# Mutating a nanobody against a Paenibacillus HNH nuclease domain protein

The target is an HNH nuclease domain-containing protein from an unclassified Paenibacillus.

Target sequence: MKKSCKYCGRYHDVTVVCASKPPRKKLGNTAAERFRSTSAWKKKSIEIRTRDKGLCQWCLRIVPVRYSFDVEVHHIIKLEADITKALDNSNLITLCKEHHIQADAYEIPIKELQTIVKGMAV

Starting nanobody, numbered sequentially along the chain: EVQLVESGGGLVQPGGSLRLSCAASGGISSDDNMGWFRQAPGKEREFVAAIFLSDGSTAYADSVKGRFTISADNSKNTAYLQMNSLKPEDTAVYYCAKWDIFGSPDWGQGTLVTVSS

The predicted pose of the binder on its target:
């Protein structure tokens, strides 16, 4: 069955994916956005911030030591990579905005962040 | 709005003691962290001590360990820094800070500690 295509305006078979059709967004990005709005995440975020004393954990381990209070909770293994670790204390760390950006870019290695969390009491 | 008021600074001889107080006008809660920072002339502000009210734990800079003790009295909304065995290198303006798990810290105006013979 052939129809006029709404993306390119040509007449082609409905089973053919038009090259001009924009790609669909991945469902994972939408799922990650919905996860971060949940009460479960908000409650877990408070727990992690409390564990981390409201301080960036990377700043505390560099030389010279810094104290940064402008902090967020970071997923060491990203939600898009493994949603099953989304609420695991071992996968969560408090970082300042600067180091959160660096961690997202893998400029701070995942292994280093995991080592920090493993070394925490409680 | 929280205001922090430090007191107890002054001039003291080497080997002497001072006790700093930091009163928080908005109160302190079990989610709060309190601490002391200091700044000597020409130097960056540096960490001295903290008390984490959620579990009562404390932290100290290596340069003051064994000499300084931080404590808090929740009924008075006040944190204290007991400074013993003071040295000339402890001379600085001492700032109280209060921060929670969500936001920017509140700072006091500072109290001058001078250690000199």

Every structure and binding outcome here is computed rather than measured.

## Asp100→Asn

Computed binding holds steady against the starting design, which is the initial reference and remains so. Either side chain at this CDR3 position only grazes target Gly54, so the charge seems to matter little. Binder Trp107 picks up target Phe69, while binder Ile101 loses Gly54.

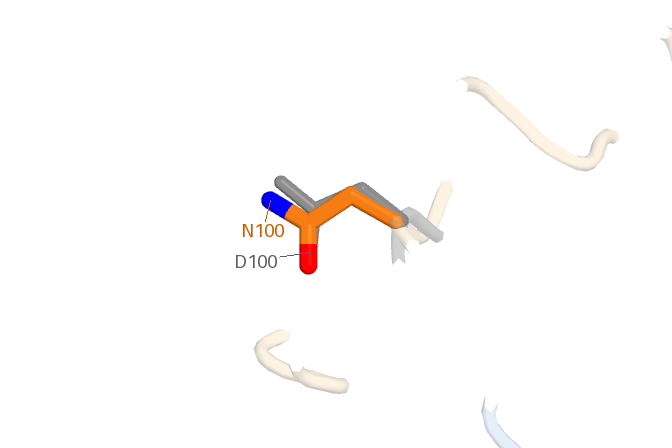
Asp100→Asn, with no target residue near enough to draw; close-ups show old side chains in gray, new ones in orange and target residues in blue. The close-ups each come from a single predicted structure, whose polar contacts are dashed; the text goes by what most predictions agree on, which may be fewer bonds.

## Asn33→Thr + Gly103→Asp

Computed binding drops sharply, and the mutant has no reliable docked position. In the reference, Asn33 of CDR1 hydrogen-bonds to the backbone of target Lys53, and Gly103 of CDR3 brushes target Phe69. Threonine may be too short for that bond, or aspartate may crowd the loop; this pair cannot separate the two.

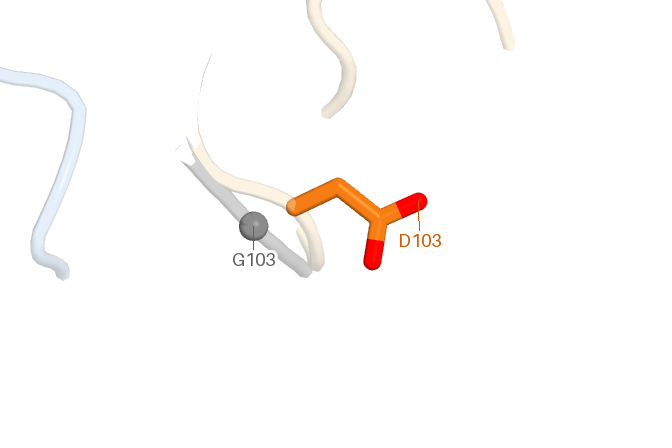
Gly103→Asp laid onto the reference pose, with no target residue near enough to draw.

## Ser57→Glu + Phe102→Asp

This pair lowers computed binding and leaves the docking uncertain. Ser57 in CDR2 hardly reaches target Lys53, whereas Phe102 in CDR3 rests against Ile46 and Arg49 of a target helix. Losing that ring is a plausible cause, although Glu57 may contribute.

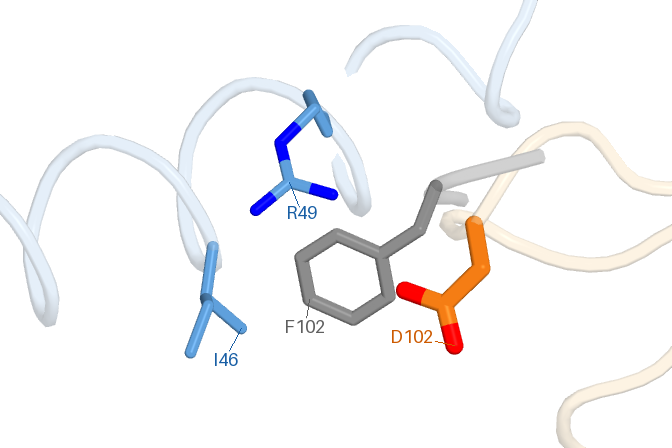
Phe102→Asp beside target Ile46 and Arg49.

## Ser29→Phe

Computed binding is essentially unchanged, and the mutation is not kept. Neither residue at this CDR1 position touches the target consistently, so the ring apparently finds nothing to cover. Binder Ile101 trades target Gly54 for Thr50.

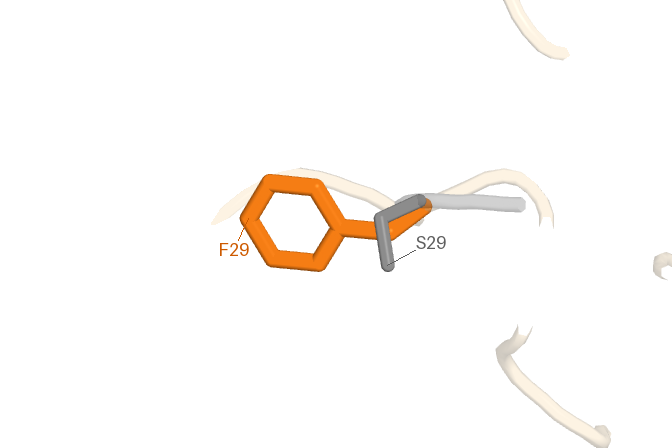
Ser29→Phe, with no target residue near enough to draw.

## Asn33→Asp

With this single mutation, computed binding plunges and no dependable pose emerges. Aspartate has nearly the shape of asparagine, but is charged and cannot donate a hydrogen bond. The likely inference is that the binder's amide donates to the backbone of target Lys53, a job a carboxylate cannot do.

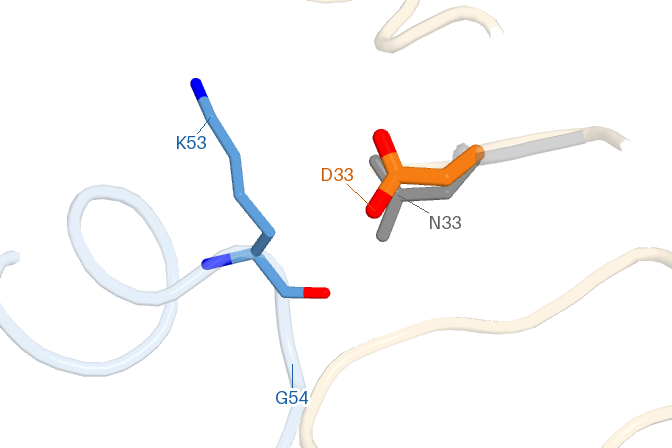
Asn33→Asp laid onto the reference pose, near target Lys53 and Gly54.

## Asn33→Gln + Phe52→Ile

Computed binding goes far down, with no convincing complex. Glutamine keeps the amide but extends it, perhaps overshooting the backbone of target Lys53. Isoleucine removes the CDR2 ring that lies against target Lys53 and Leu55. Either change could be responsible.

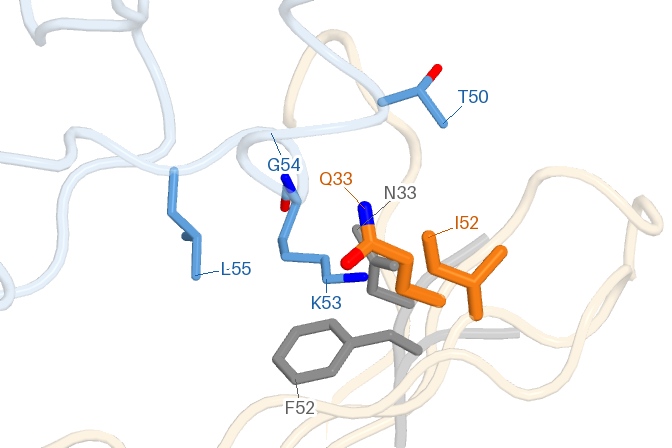
Asn33→Gln + Phe52→Ile among target Thr50, Lys53, Gly54 and Leu55.

## Ser57→Asn

Computed binding stays about level, so the reference stands. Serine's faint contact with target Lys53 disappears with asparagine, which suggests that it contributes little.

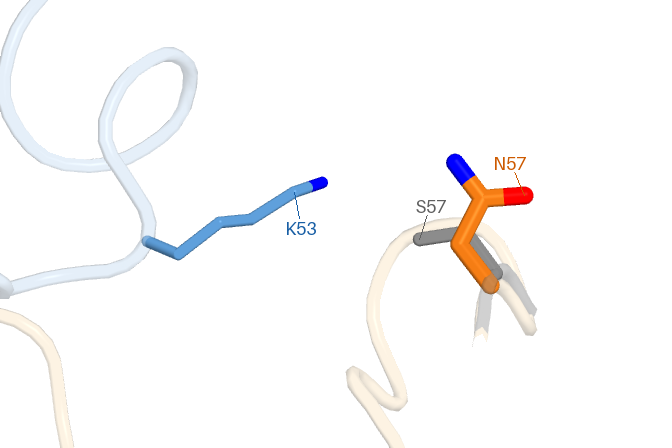
Ser57→Asn near target Lys53.

## Asp55→Trp + Pro105→Trp

The two tryptophans send computed binding steeply down, and the mutant cannot be placed with confidence. Asp55 in CDR2 forms a salt bridge with target Lys53, and Pro105 in CDR3 sits against target Phe69. One mutation erases a charge pair, while the other may overfill a close contact.

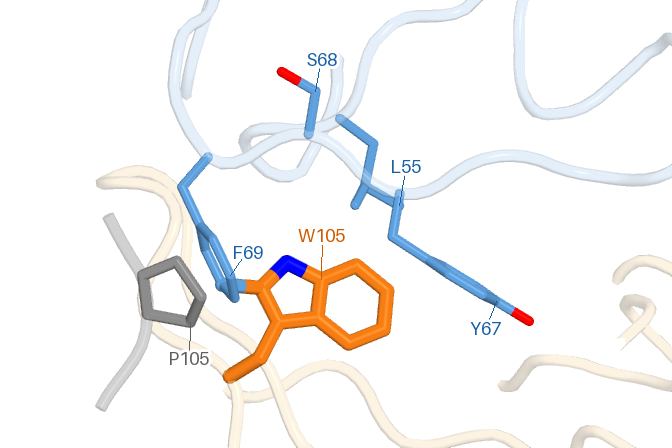
Pro105→Trp with target Leu55, Tyr67, Ser68 and Phe69.

## Asp31→Thr

Computed binding goes up, and this mutant becomes the reference. The contacts do not explain the gain: CDR1 position 31 has no lasting contact with the target before or after, and binder Ile101 loses target Gly54. An indirect effect on loop shape or charge is possible.

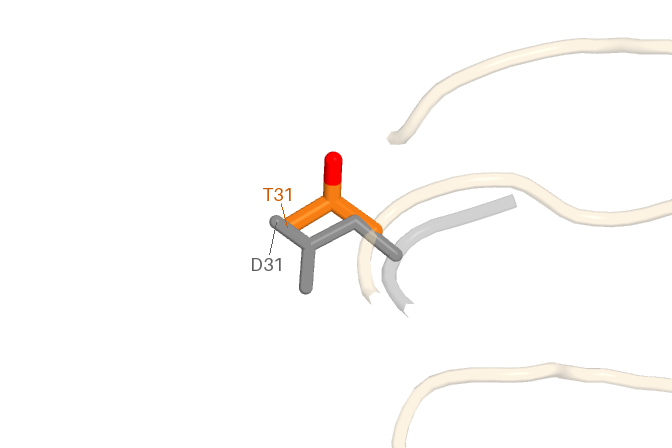
Asp31→Thr, with no target residue near enough to draw.

## Asn33→Lys + Pro105→Arg

Against the Thr31 reference, computed binding falls a long way and the pose becomes unreliable. Long, positive side chains replace the amide bonded to target Lys53 and the compact ring against target Phe69. Both size and repulsion from Lys53 could play a part.

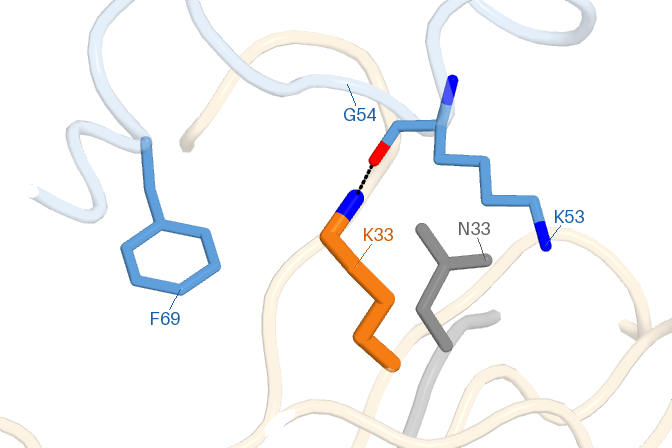
Asn33→Lys near target Lys53, Gly54 and Phe69.

## Asp55→Gly + Ser57→Leu

A large fall in computed binding follows, without a trustworthy pose. Glycine cannot make the salt bridge to target Lys53, and leucine adds a greasy group where serine only skimmed that lysine. The missing bridge is the likelier cause, but neither mutation is tested alone.

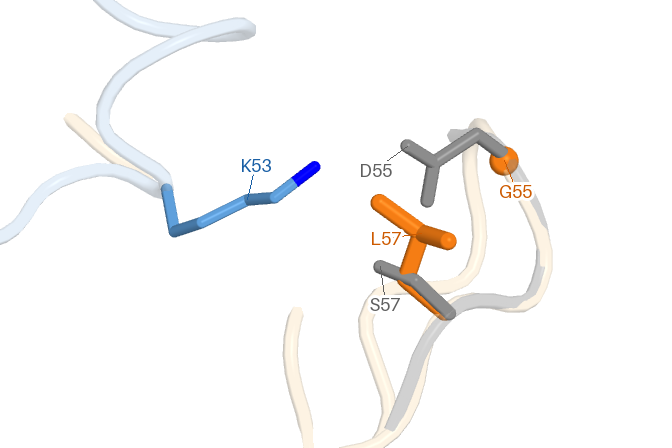
Asp55→Gly + Ser57→Leu laid onto the reference pose, beside target Lys53.

## Phe52→Tyr + Asp55→Tyr

Computed binding goes down, though the mutant still docks. Tyr52 lies against target Lys53 as phenylalanine does. Tyr55 gives up the salt bridge, instead touching target Thr50, Arg51 and Lys53 and hydrogen-bonding to the Arg51 backbone. The broader contact may not repay the lost charge pair, or the hydroxyl on Tyr52 may carry its own cost.

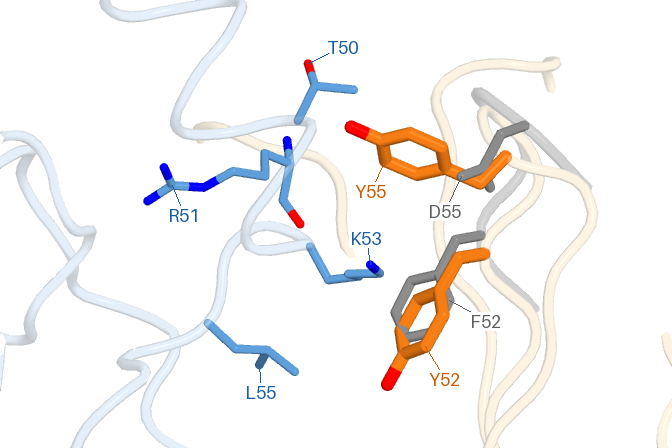
Phe52→Tyr + Asp55→Tyr with target Thr50, Arg51, Lys53 and Leu55.

## Asn33→Arg + Phe52→Arg

Here computed binding sinks heavily, and no clear docking is found. Both original residues engage target Lys53, one through its backbone and the other by packing. Two arginines would probably disrupt that fit and bring like charges together.

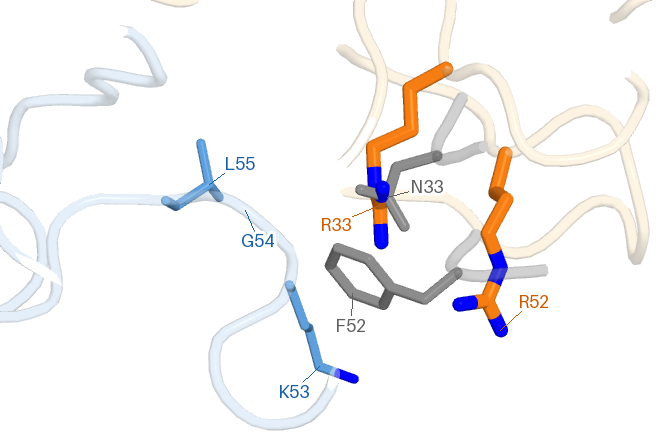
Asn33→Arg + Phe52→Arg near target Lys53, Gly54 and Leu55.

## Ile101→Asp + Gly103→Ile

Computed binding is much lower, with the pose in doubt. Ile101 in CDR3 nestles against target Ile46 and Arg49, and its backbone hydrogen-bonds to Arg49. Aspartate could in principle pair with that arginine, but sacrifices nonpolar surface. Isoleucine at 103 also adds bulk near target Phe69, so the cause is ambiguous.

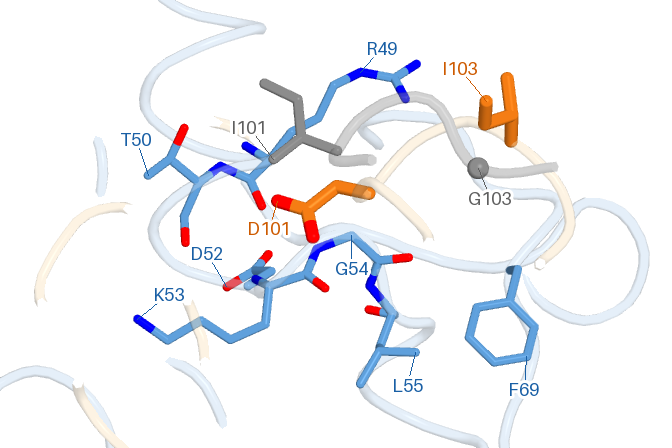
Ile101→Asp + Gly103→Ile laid onto the reference pose, with target residues including Arg49, Lys53 and Phe69.

## Phe102→Pro

Proline alone drives computed binding far down and leaves no credible pose. It removes the ring covering target Ile46 and Arg49, and restricts the backbone beside the hydrogen bond from binder Ile101. Together with the earlier aspartate mutant, this suggests that position 102 needs a large nonpolar side chain.

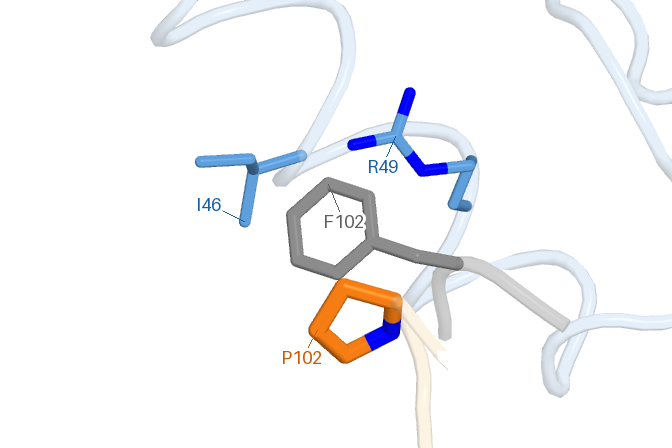
Phe102→Pro beside target Ile46 and Arg49.

## Gly103→Val

Computed binding declines steeply, and the docking is unresolved. Glycine only brushes target Phe69, so little direct contact is at stake. More probably, CDR3 needs the space or backbone freedom that glycine allows and branched valine denies.

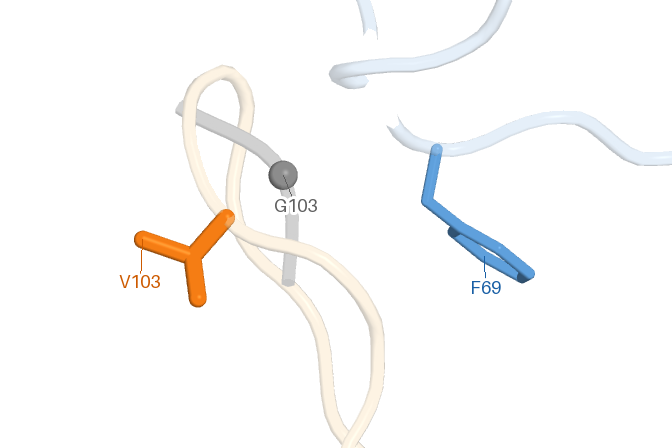
Gly103→Val laid onto the reference pose, near target Phe69.

## Gly103→Asp

On its own, this mutation reduces computed binding, though less than valine does. The mutant still docks, with Asp103 just touching target Phe69 as glycine does. The contacts offer no explanation, but aspartate tolerates glycine-like backbone angles better than valine, which would fit the milder loss.

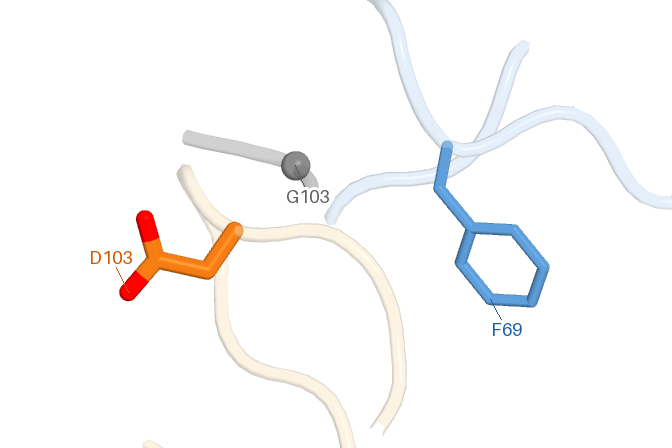
Gly103→Asp near target Phe69.

## Ser57→Thr + Pro105→Val

Computed binding rises strongly, making this mutant the reference. Thr57 grazes target Lys53 as serine did, and Val105 takes over proline's place against target Phe69. Binder Trp107 now also meets Phe69, and Ile101 regains target Gly54.

Valine may relax CDR3 while keeping a compact nonpolar contact, but neither mutation can be credited alone. The Trp107 contact also appeared with Asp100→Asn without any benefit, so it is not a sufficient explanation.

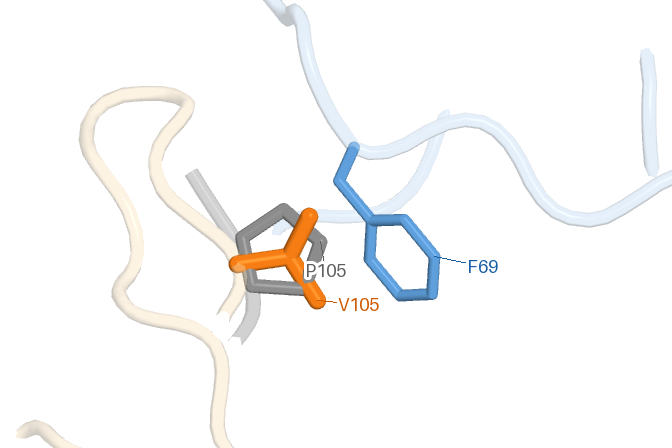
Pro105→Val against target Phe69.

## The resulting design

The best design overall carries Asp31→Thr + Ser57→Thr + Pro105→Val. Its computed binding is far above that of the starting nanobody, and its interface is predicted with moderate confidence.

Final sequence: EVQLVESGGGLVQPGGSLRLSCAASGGISSTDNMGWFRQAPGKEREFVAAIFLSDGTTAYADSVKGRFTISADNSKNTAYLQMNSLKPEDTAVYYCAKWDIFGSVDWGQGTLVTVSS

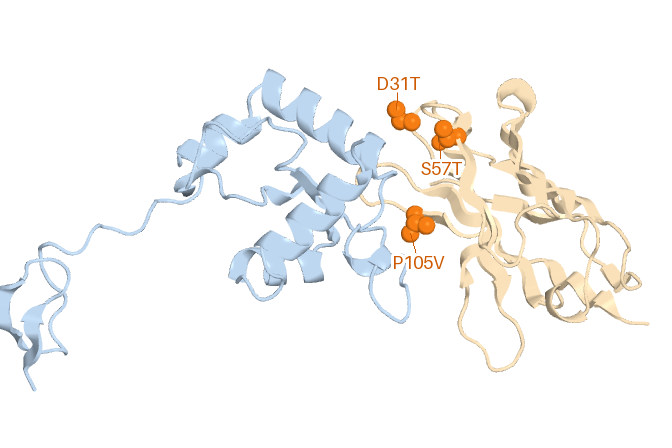
The whole final complex, with the target in pale blue, the binder in pale orange and the side chains that differ from the start as orange spheres.

## What this target wants from a binder

Around target Lys53, the predictions favor a binder with Asn33 and Trp99 hydrogen-bonding to the backbone, Phe52 packing alongside and Asp55 supplying a negative charge. The evidence is clearest for Asn33, where even aspartate causes a large computed loss. Positions 52 and 55 were changed only in pairs, always unfavorably.

On the target helix, the predictions favor nonpolar Ile101 and Phe102 against Ile46 and Arg49, with the backbone bond from Ile101 preserved. Around target Tyr67 and Phe69, the model places the unmutated framework aromatics Phe37, Phe47 and Trp107, together with a compact nonpolar residue at 105. Valine there is favored in combination with Thr57, as is Thr31 away from the contacts.

The predictions argue against replacing Gly103, putting proline at 102 or giving up the Asp55 salt bridge. Mutants with aspartate at 101 or 102, positive charges at 33 or 52, or bulky residues at 105 also fare poorly, although those changes were never isolated.